Designing a minibinder against a VRR-NUC domain-containing protein

The target was a VRR-NUC domain-containing protein.

Target sequence: MTYEELKEQHNSQSKRSNPKHEESKLQRSCVTWFRLQYPEYVLFAVPNGGYRNVKEAAIMKAEGVLAGVADLFLMLPRKGYSGMFIEMKYGLGKQSNEQIKFQTNSEEQGYKYVVANSLEGFMSEMNSYIR

Starting binder sequence: QSVIERFEKIRKEAMKVIKRVRESDDPEVSEEDKEEITSLQIELVKALVDLDDDPKDEKEQAKKIFRILRDLMQ

In silico complex, binder last:
């Protein structure tokens, strides 16, 4: 392995350790696994389009964007629930107050809500819910 | 054969193996076997995501993916 290859490997590892990038990689891993394991069911993401200023935030809110919505939704009724919301968290990440409020509201309306912080945990939640 | 076509072939093979493993979910399977199958599925998913992120080592990643697929078929 040459010095240039070591330098490139180090830069890739530093880039991969970024919390936002790691959470994205975790989410992509979970979605990849789900589509391989359960191709017959619909799992979709609720994209979070960050705003750049208060005018953008107001427009997005008027268009129906809701703070705290979970990252993923499994459109599959099971176990008495109307579907499952999944919030992705990496490492020691915790829910925001808006996410907790959304969780409470969704559970009151008969949805299952889970927080997944690993691929293994995500796999366990999906298998338990679907099987 | 384009990079996209090879990528799709690898994904199709992974889908076949995952389906076969799912259909063989036999209650006679030990907890050690279930843990091994789970570990191999996690390795497969990580390899597929790595291939999407950085395809520069496509041949090596494909070899790793197919090795994992063979292990899942036992």
């Amino acid at each position: 392995m040459t010095y240039e290859e070591l330098k490139e490997q180090h830069n890739s590892q530093s880039k991969r350790s970024n919390p936002k990038h790691e959470e994205s990689k975790l989410q992509r891993s979970c979605v990849t696994w789900f589509r391989l394991q359960y191709p017959e069911y619909v799992l979709f993401a609720v994209p979070n389009g960050g705003y750049r200023n208060v005018k953008e935030a107001a427009i997005m809110k008027a268009e129906g964007v809701l703070a705290g919505v979970a990252d993923l939704f499994l459109m599959l009724p099971r176990k008495g629930y109307s579907g499952m919301f999944i919030e992705m968290k990496y490492g020691l990440g915790k829910q925001s107050n808006e996410q907790i409020k959304f969780q409470t509201n969704s559970e009151e309306q008969g949805y299952k809500y889970v927080v997944a912080n690993s691929l293994e945990g995500f796999m366990s939640e999906m298998n338990s819910y679907i099987r | 054969q384009s990079v996209i076509e090879r990528f799709e072939k690898i994904r199709k093979e992974a889908m076949k193996v995952i389906k076969r493993v799912r259909e063989s979910d036999d209650p006679e399977v030990s907890e050690e076997d279930k843990e091994e199958i789970t570990s191999l599925q996690i390795e497969l998913v990580k390899a597929l995501v790595d291939l999407d992120d950085d395809p520069k080592d496509e041949k090596e990643q494909a070899k790793k993916i197919f090795r994992i697929l063979r292990d899942l078929m036992q």

All structures and binding outcomes described here were predicted by computation, and none was measured in an assay.

1. For serine in place of the binder's Glu13 and leucine in place of its Ile42, the predicted binding verdict was strongly favorable. The starting binder could not be placed reliably on the target, whereas this candidate could. Leu42, in the second helix, lay against target Leu119, Glu120 and Met123, a largely nonpolar patch suited to an aliphatic side chain. Ser13, in the first helix, made no lasting contact. Both substitutions entered the working design, their contributions unresolved.

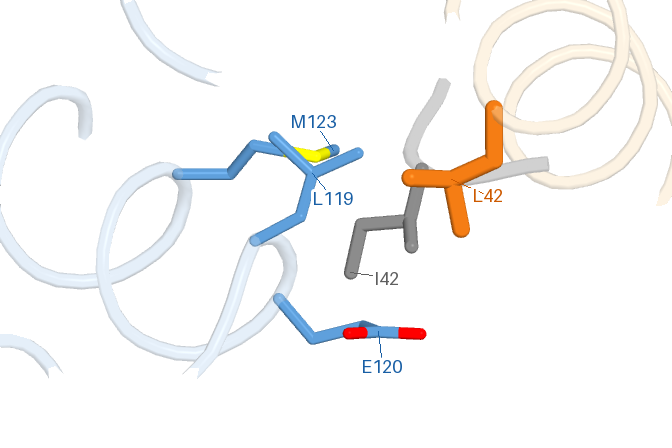
Leucine in place of Ile42 beside target Leu119, Glu120 and Met123, with the old side chain gray, the new one orange and target residues blue. Only one of the repeated predictions is pictured each time, with dashes for its possible hydrogen bonds; the text goes by what most predictions agree on, which may be fewer bonds.

2. In our computational screen, phenylalanine in place of Gln41 with methionine in place of Phe66 was predicted to weaken binding greatly. Gln41, in the second helix, had only grazed target Gln37, but Phe66, in the third, had rested on target Trp33, Leu36 and Gln37. The candidate had no dependable binding position and was dropped. Losing the ring at position 66 was a plausible cause, although added bulk at 41 could also have mattered.

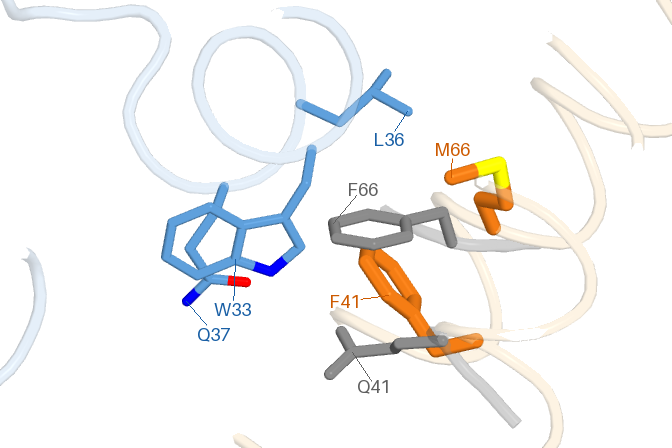
Methionine in place of Phe66 and phenylalanine in place of Gln41, with target Trp33, Leu36 and Gln37.

3. Scoring isoleucine in place of Leu42 suggested better binding, and this reversion was kept. Both isomers touched target Leu119, Glu120 and Met123, so the gain may have reflected a subtle difference in shape. The working design now differed from the start only at Ser13, which tied the earlier improvement to that substitution, although no target contact explained it.

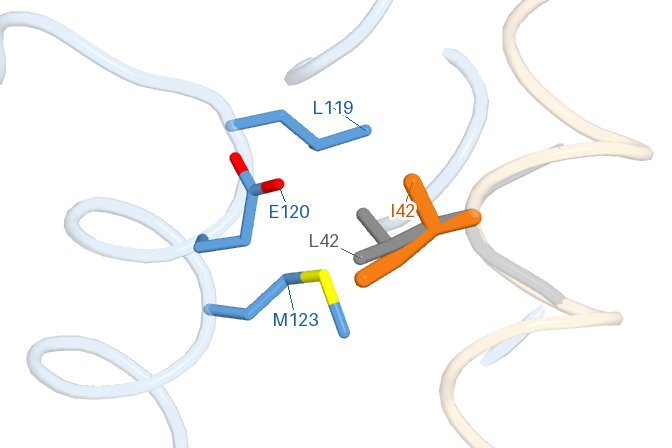
Isoleucine in place of Leu42 near target Leu119, Glu120 and Met123, with the old binder superimposed on the new pose.

4. The candidate with serine in place of Val45 and asparagine in place of Asp54 was modelled to engage the target far less strongly than the working design, and was discarded. Val45, in the second helix, had nestled among target Ser29, Thr32, Trp33 and Leu119; the small, polar serine reached only Trp33. The binder shifted, bringing its Met15 and Ile18 onto target Leu36 and its Arg22 to the backbone of target Gln37, while its Lys63 and Phe66 lost packing. Loop position 54 made no steady contact in either form, so losing the valine was the likelier cause.

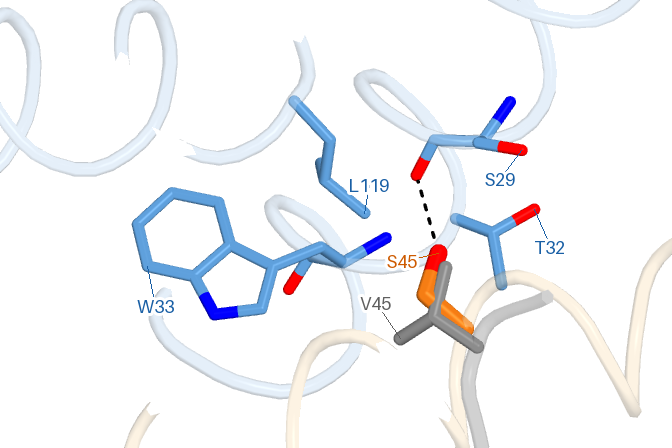
Serine in place of Val45, with target Ser29, Thr32, Trp33 and Leu119.

5. For valine in place of Ala47, the computed verdict on binding was favorable, and the substitution joined the working design. Neither residue at this second-helix position held a contact with the target. The larger side chain may have improved packing within the binder, but the interface offered no explanation.

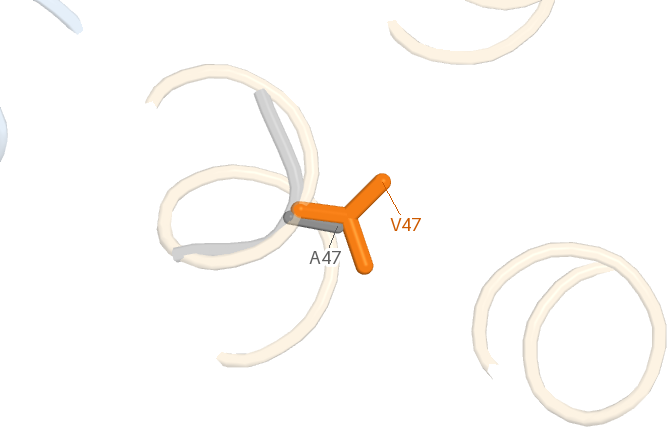
Valine in place of Ala47, with no target residue near enough to be drawn.

6. Screened on its own, methionine in place of Phe66 was predicted to weaken binding. Where the ring had covered target Trp33, Leu36 and Gln37, methionine merely brushed Leu36. The binder moved, gaining a salt bridge from its Asp53 to target Arg28 and packing through its Leu69 and Met73, but giving up contacts made by its Leu48, Lys63 and Arg70. A broad, rigid ring apparently seated the third helix better than a flexible chain did, and Phe66 stayed.

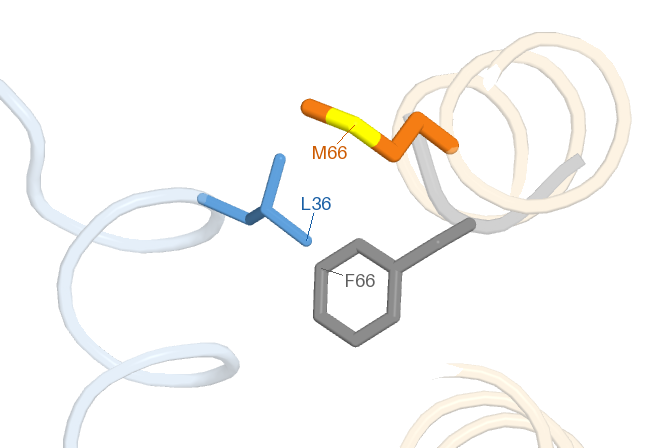
Methionine in place of Phe66 near target Leu36, with the old binder superimposed on the new pose.

7. Scoring tyrosine in place of Val45 with phenylalanine in place of Leu48 suggested much poorer binding. The original residues, a turn apart on the second helix, had both met target Thr32, with Val45 also bordered by target Ser29, Trp33 and Leu119. With the two rings present, no reliable complex emerged, perhaps because this closely fitted surface lacked room for them. Neither substitution was kept.

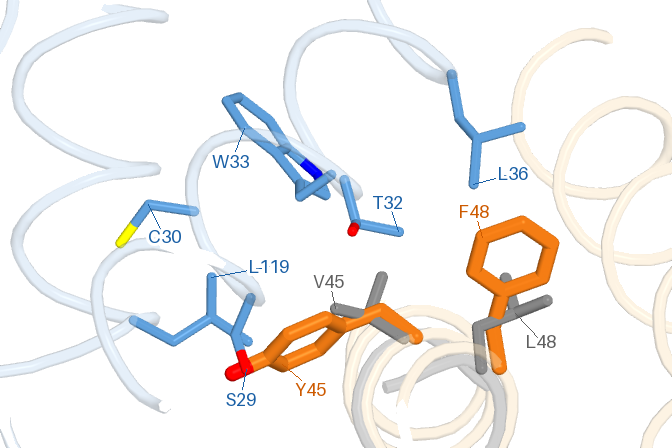
Tyrosine in place of Val45 and phenylalanine in place of Leu48, superimposed on the earlier pose near target Ser29, Thr32, Trp33 and Leu119.

8. The candidate with asparagine in place of Leu48 and threonine in place of Val49 was predicted to engage the target less strongly than the working design. Asn48 kept little of leucine's contact with target Thr32. Val49 had lain against target Arg28 and Ser29, whereas Thr49 met Lys25 and Arg28 and hydrogen-bonded to Ser29. Other contacts appeared, including a salt bridge from binder Asp52 to target Arg28. These gains seemingly failed to repay the loss of nonpolar surface on the second helix, and the pair was set aside.

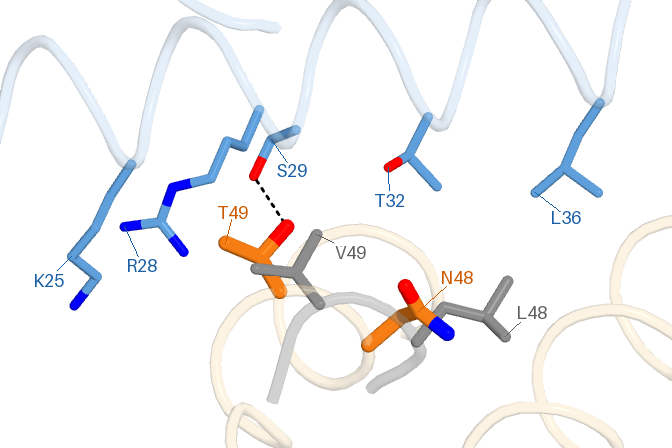
Threonine in place of Val49 and asparagine in place of Leu48, with target Lys25, Arg28, Ser29 and Thr32.

9. In the screen, arginine in place of Leu48 was predicted to weaken binding sharply. Arginine scarcely reached target Thr32, and binder Arg70 lost its hydrogen bond to the backbone of target Leu36. This single substitution suggested that leucine's compact, nonpolar fit mattered and that a long, charged chain could not reproduce it. Leu48 was retained.

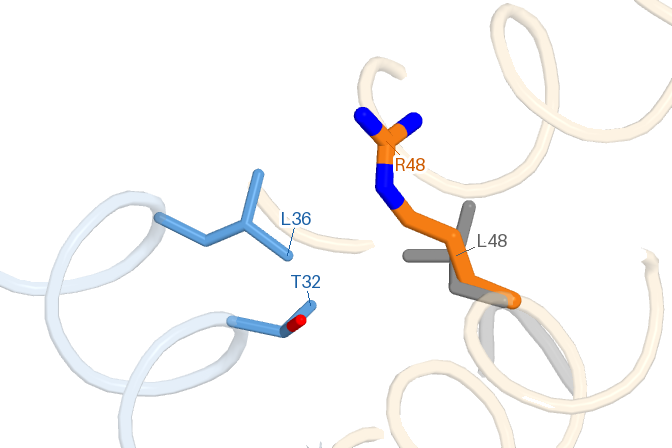
Arginine in place of Leu48, with target Thr32 and Leu36.

10. Tyrosine in place of Asp50, screened with leucine in place of Phe66, was computed to weaken binding greatly. Asp50, on the second helix, had formed a salt bridge with target Lys25, while the neutral tyrosine found no steady partner. Leu66 still met target Leu36 but no longer Trp33 or Gln37. Either loss could have accounted for the result, and the working design was unchanged.

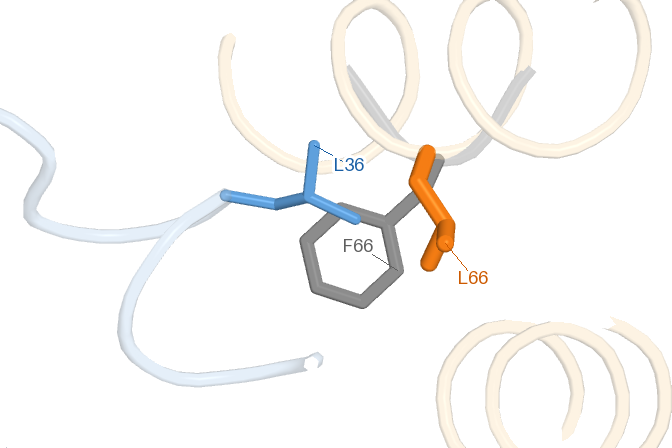
Leucine in place of Phe66 near target Leu36, with the old binder superimposed on the new pose.

11. Scoring phenylalanine in place of both Ile42 and Arg67 suggested far poorer binding. Phe42 kept target Leu119 and Glu120 but lost Met123, as though a flat ring fitted that patch less well than a branched chain. On the third helix, Phe67 pressed against target Leu36, which arginine had only skimmed. The extra contact did not rescue the candidate, which was rejected without either substitution being singled out.

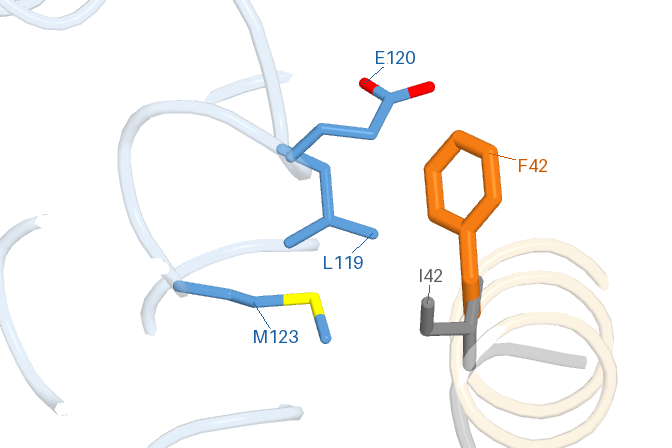
Phenylalanine in place of Ile42, with target Leu119, Glu120 and Met123.

12. The candidate with aspartate in place of Lys16 and methionine in place of Gln41 was modelled to engage the target about as strongly as the working design. Position 16, in the first helix, made no persistent contact with either charge, and methionine touched target Gln37 as lightly as glutamine had. Binder Phe66 lost its contact with Gln37 at no evident net cost. Neither substitution was adopted.

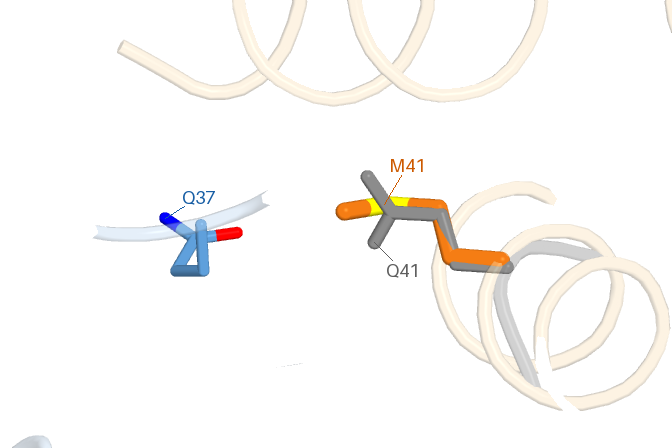
Methionine in place of Gln41 near target Gln37, with the old binder superimposed on the new pose.

13. For methionine in place of Lys63 and glutamine in place of Arg70, both on the third helix, the predicted verdict was strongly unfavorable. Methionine preserved lysine's packing against target Leu36. Arg70 had hydrogen-bonded to the backbone of that leucine and leaned on target Gln37; the shorter glutamine bonded to Gln37 instead, and binder Phe66 lost touch with Gln37. The missing backbone bond was a plausible cause, though the pair also removed two positive charges. Both original residues stayed.

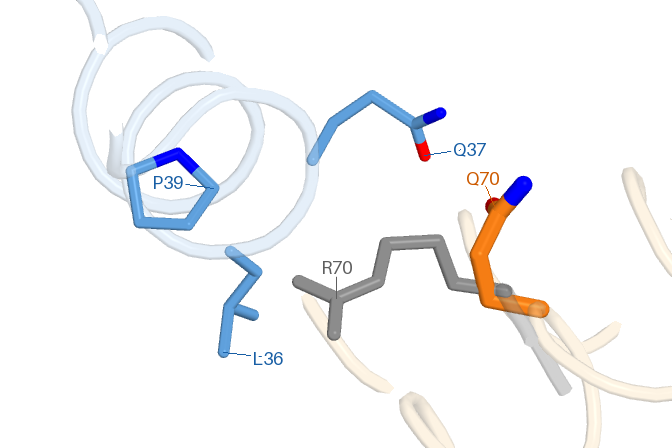
Glutamine in place of Arg70, with target Leu36, Gln37 and Pro39.

14. In our computational screen, asparagine in place of the binder's Asp33 was predicted to leave binding essentially unchanged. Neither side chain at this second-helix position made steady contact with the target, consistent with the charge there mattering little. The substitution was not carried forward.

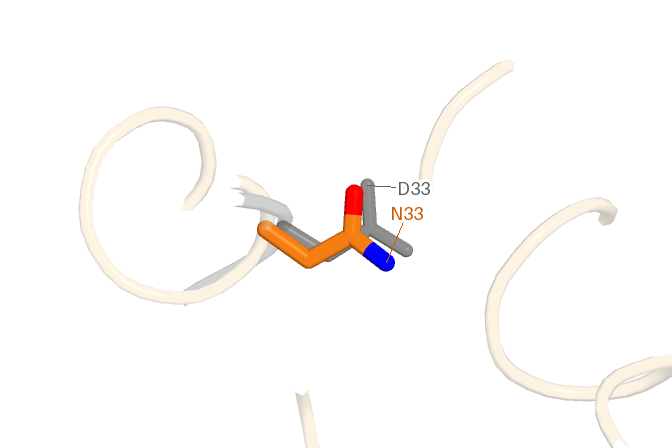
Asparagine in place of binder Asp33, with no target residue near enough to be drawn.

15. Scoring tryptophan in place of Val49 suggested much poorer binding. Tryptophan kept the contact with target Arg28 and hydrogen-bonded to Thr32, but left Ser29. Its binder neighbors also suffered: Leu48 came away from target Thr32, and Asp50 lost its salt bridge with target Lys25. The bulky indole probably disrupted more than its new bond supplied, and Val49 remained.

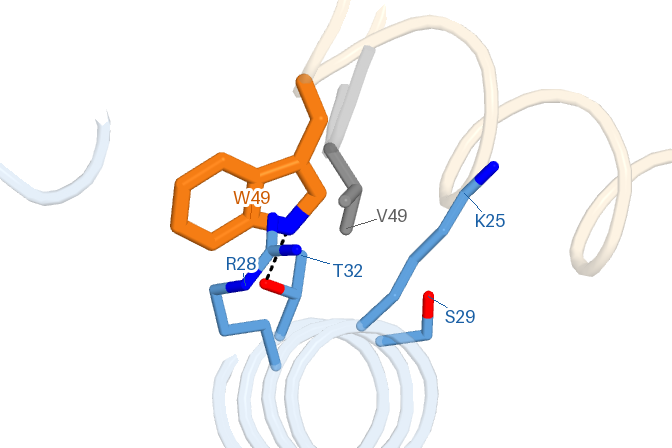
Tryptophan in place of Val49, with target Lys25, Arg28, Ser29 and Thr32.

16. The candidate with tyrosine in place of Lys46 and glycine in place of Asp52 was predicted to engage the target more strongly than the working design. Lys46, on the second helix, had lacked a steady partner, whereas tyrosine settled against target Leu119, a nonpolar surface suited to a ring. Loop position 52 held no contact before or after. The new packing was the more visible explanation, but glycine might also have eased the loop's turn. Both substitutions were kept.

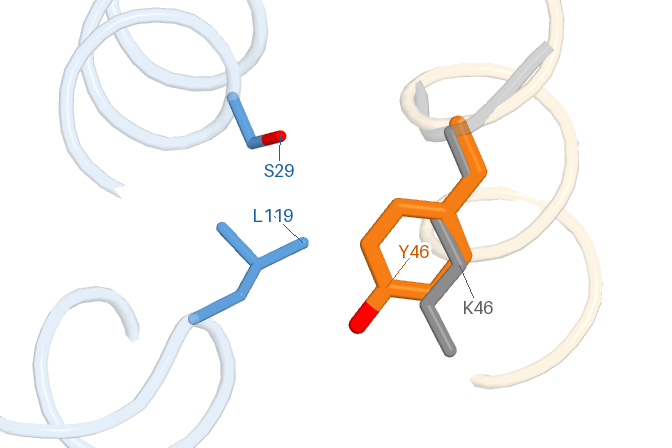
Tyrosine in place of Lys46, with target Ser29 and Leu119.

Candidate 16 was the best design overall, with a confidently modelled interface and far better predicted binding than the start. It carried serine in place of Glu13, tyrosine in place of Lys46, valine in place of Ala47 and glycine in place of Asp52.

Final binder sequence: QSVIERFEKIRKSAMKVIKRVRESDDPEVSEEDKEEITSLQIELVYVLVDLGDDPKDEKEQAKKIFRILRDLMQ

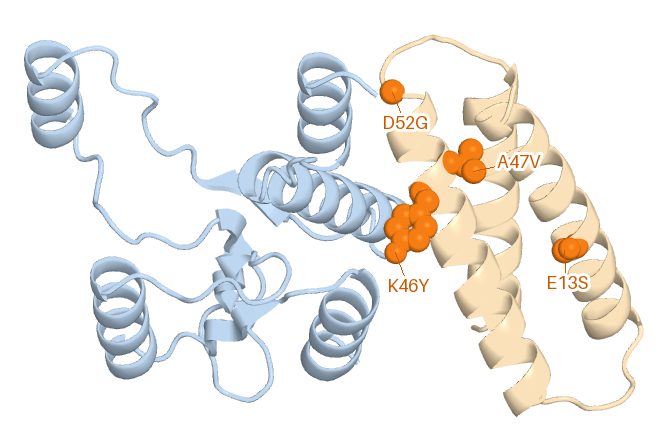
The whole final complex, with the target pale blue, the binder pale orange and the side chains that differ from the start as orange spheres.

For this target, the predictions favored a largely nonpolar binding face built from two helices. On the binder's second helix, they favored isoleucine at 42 against target Leu119, Glu120 and Met123, valine at 45 among target Ser29, Thr32, Trp33 and Leu119, leucine at 48 on target Thr32, and valine at 49 on target Ser29. Beside these compact side chains, the best design set a tyrosine at 46 on target Leu119 and an aspartate at 50 opposite target Lys25. On the third helix, the predictions favored an aromatic ring at 66 across target Trp33, Leu36 and Gln37, flanked by binder Lys63 lying on Leu36 and binder Arg70 reaching its backbone. Ser13 and Val47 also helped predicted binding without steadily touching the target.

The predictions disfavored polar or charged replacements at binder positions 45, 48 and 49, large rings at 42, 45, 48 and 49, and removal of Asp50, Phe66 or Arg70. Of these, only arginine at 48, tryptophan at 49 and methionine at 66 were tested alone, so the other cautions were less certain. New hydrogen bonds and salt bridges did not improve predicted binding in any candidate that gave up the central nonpolar packing.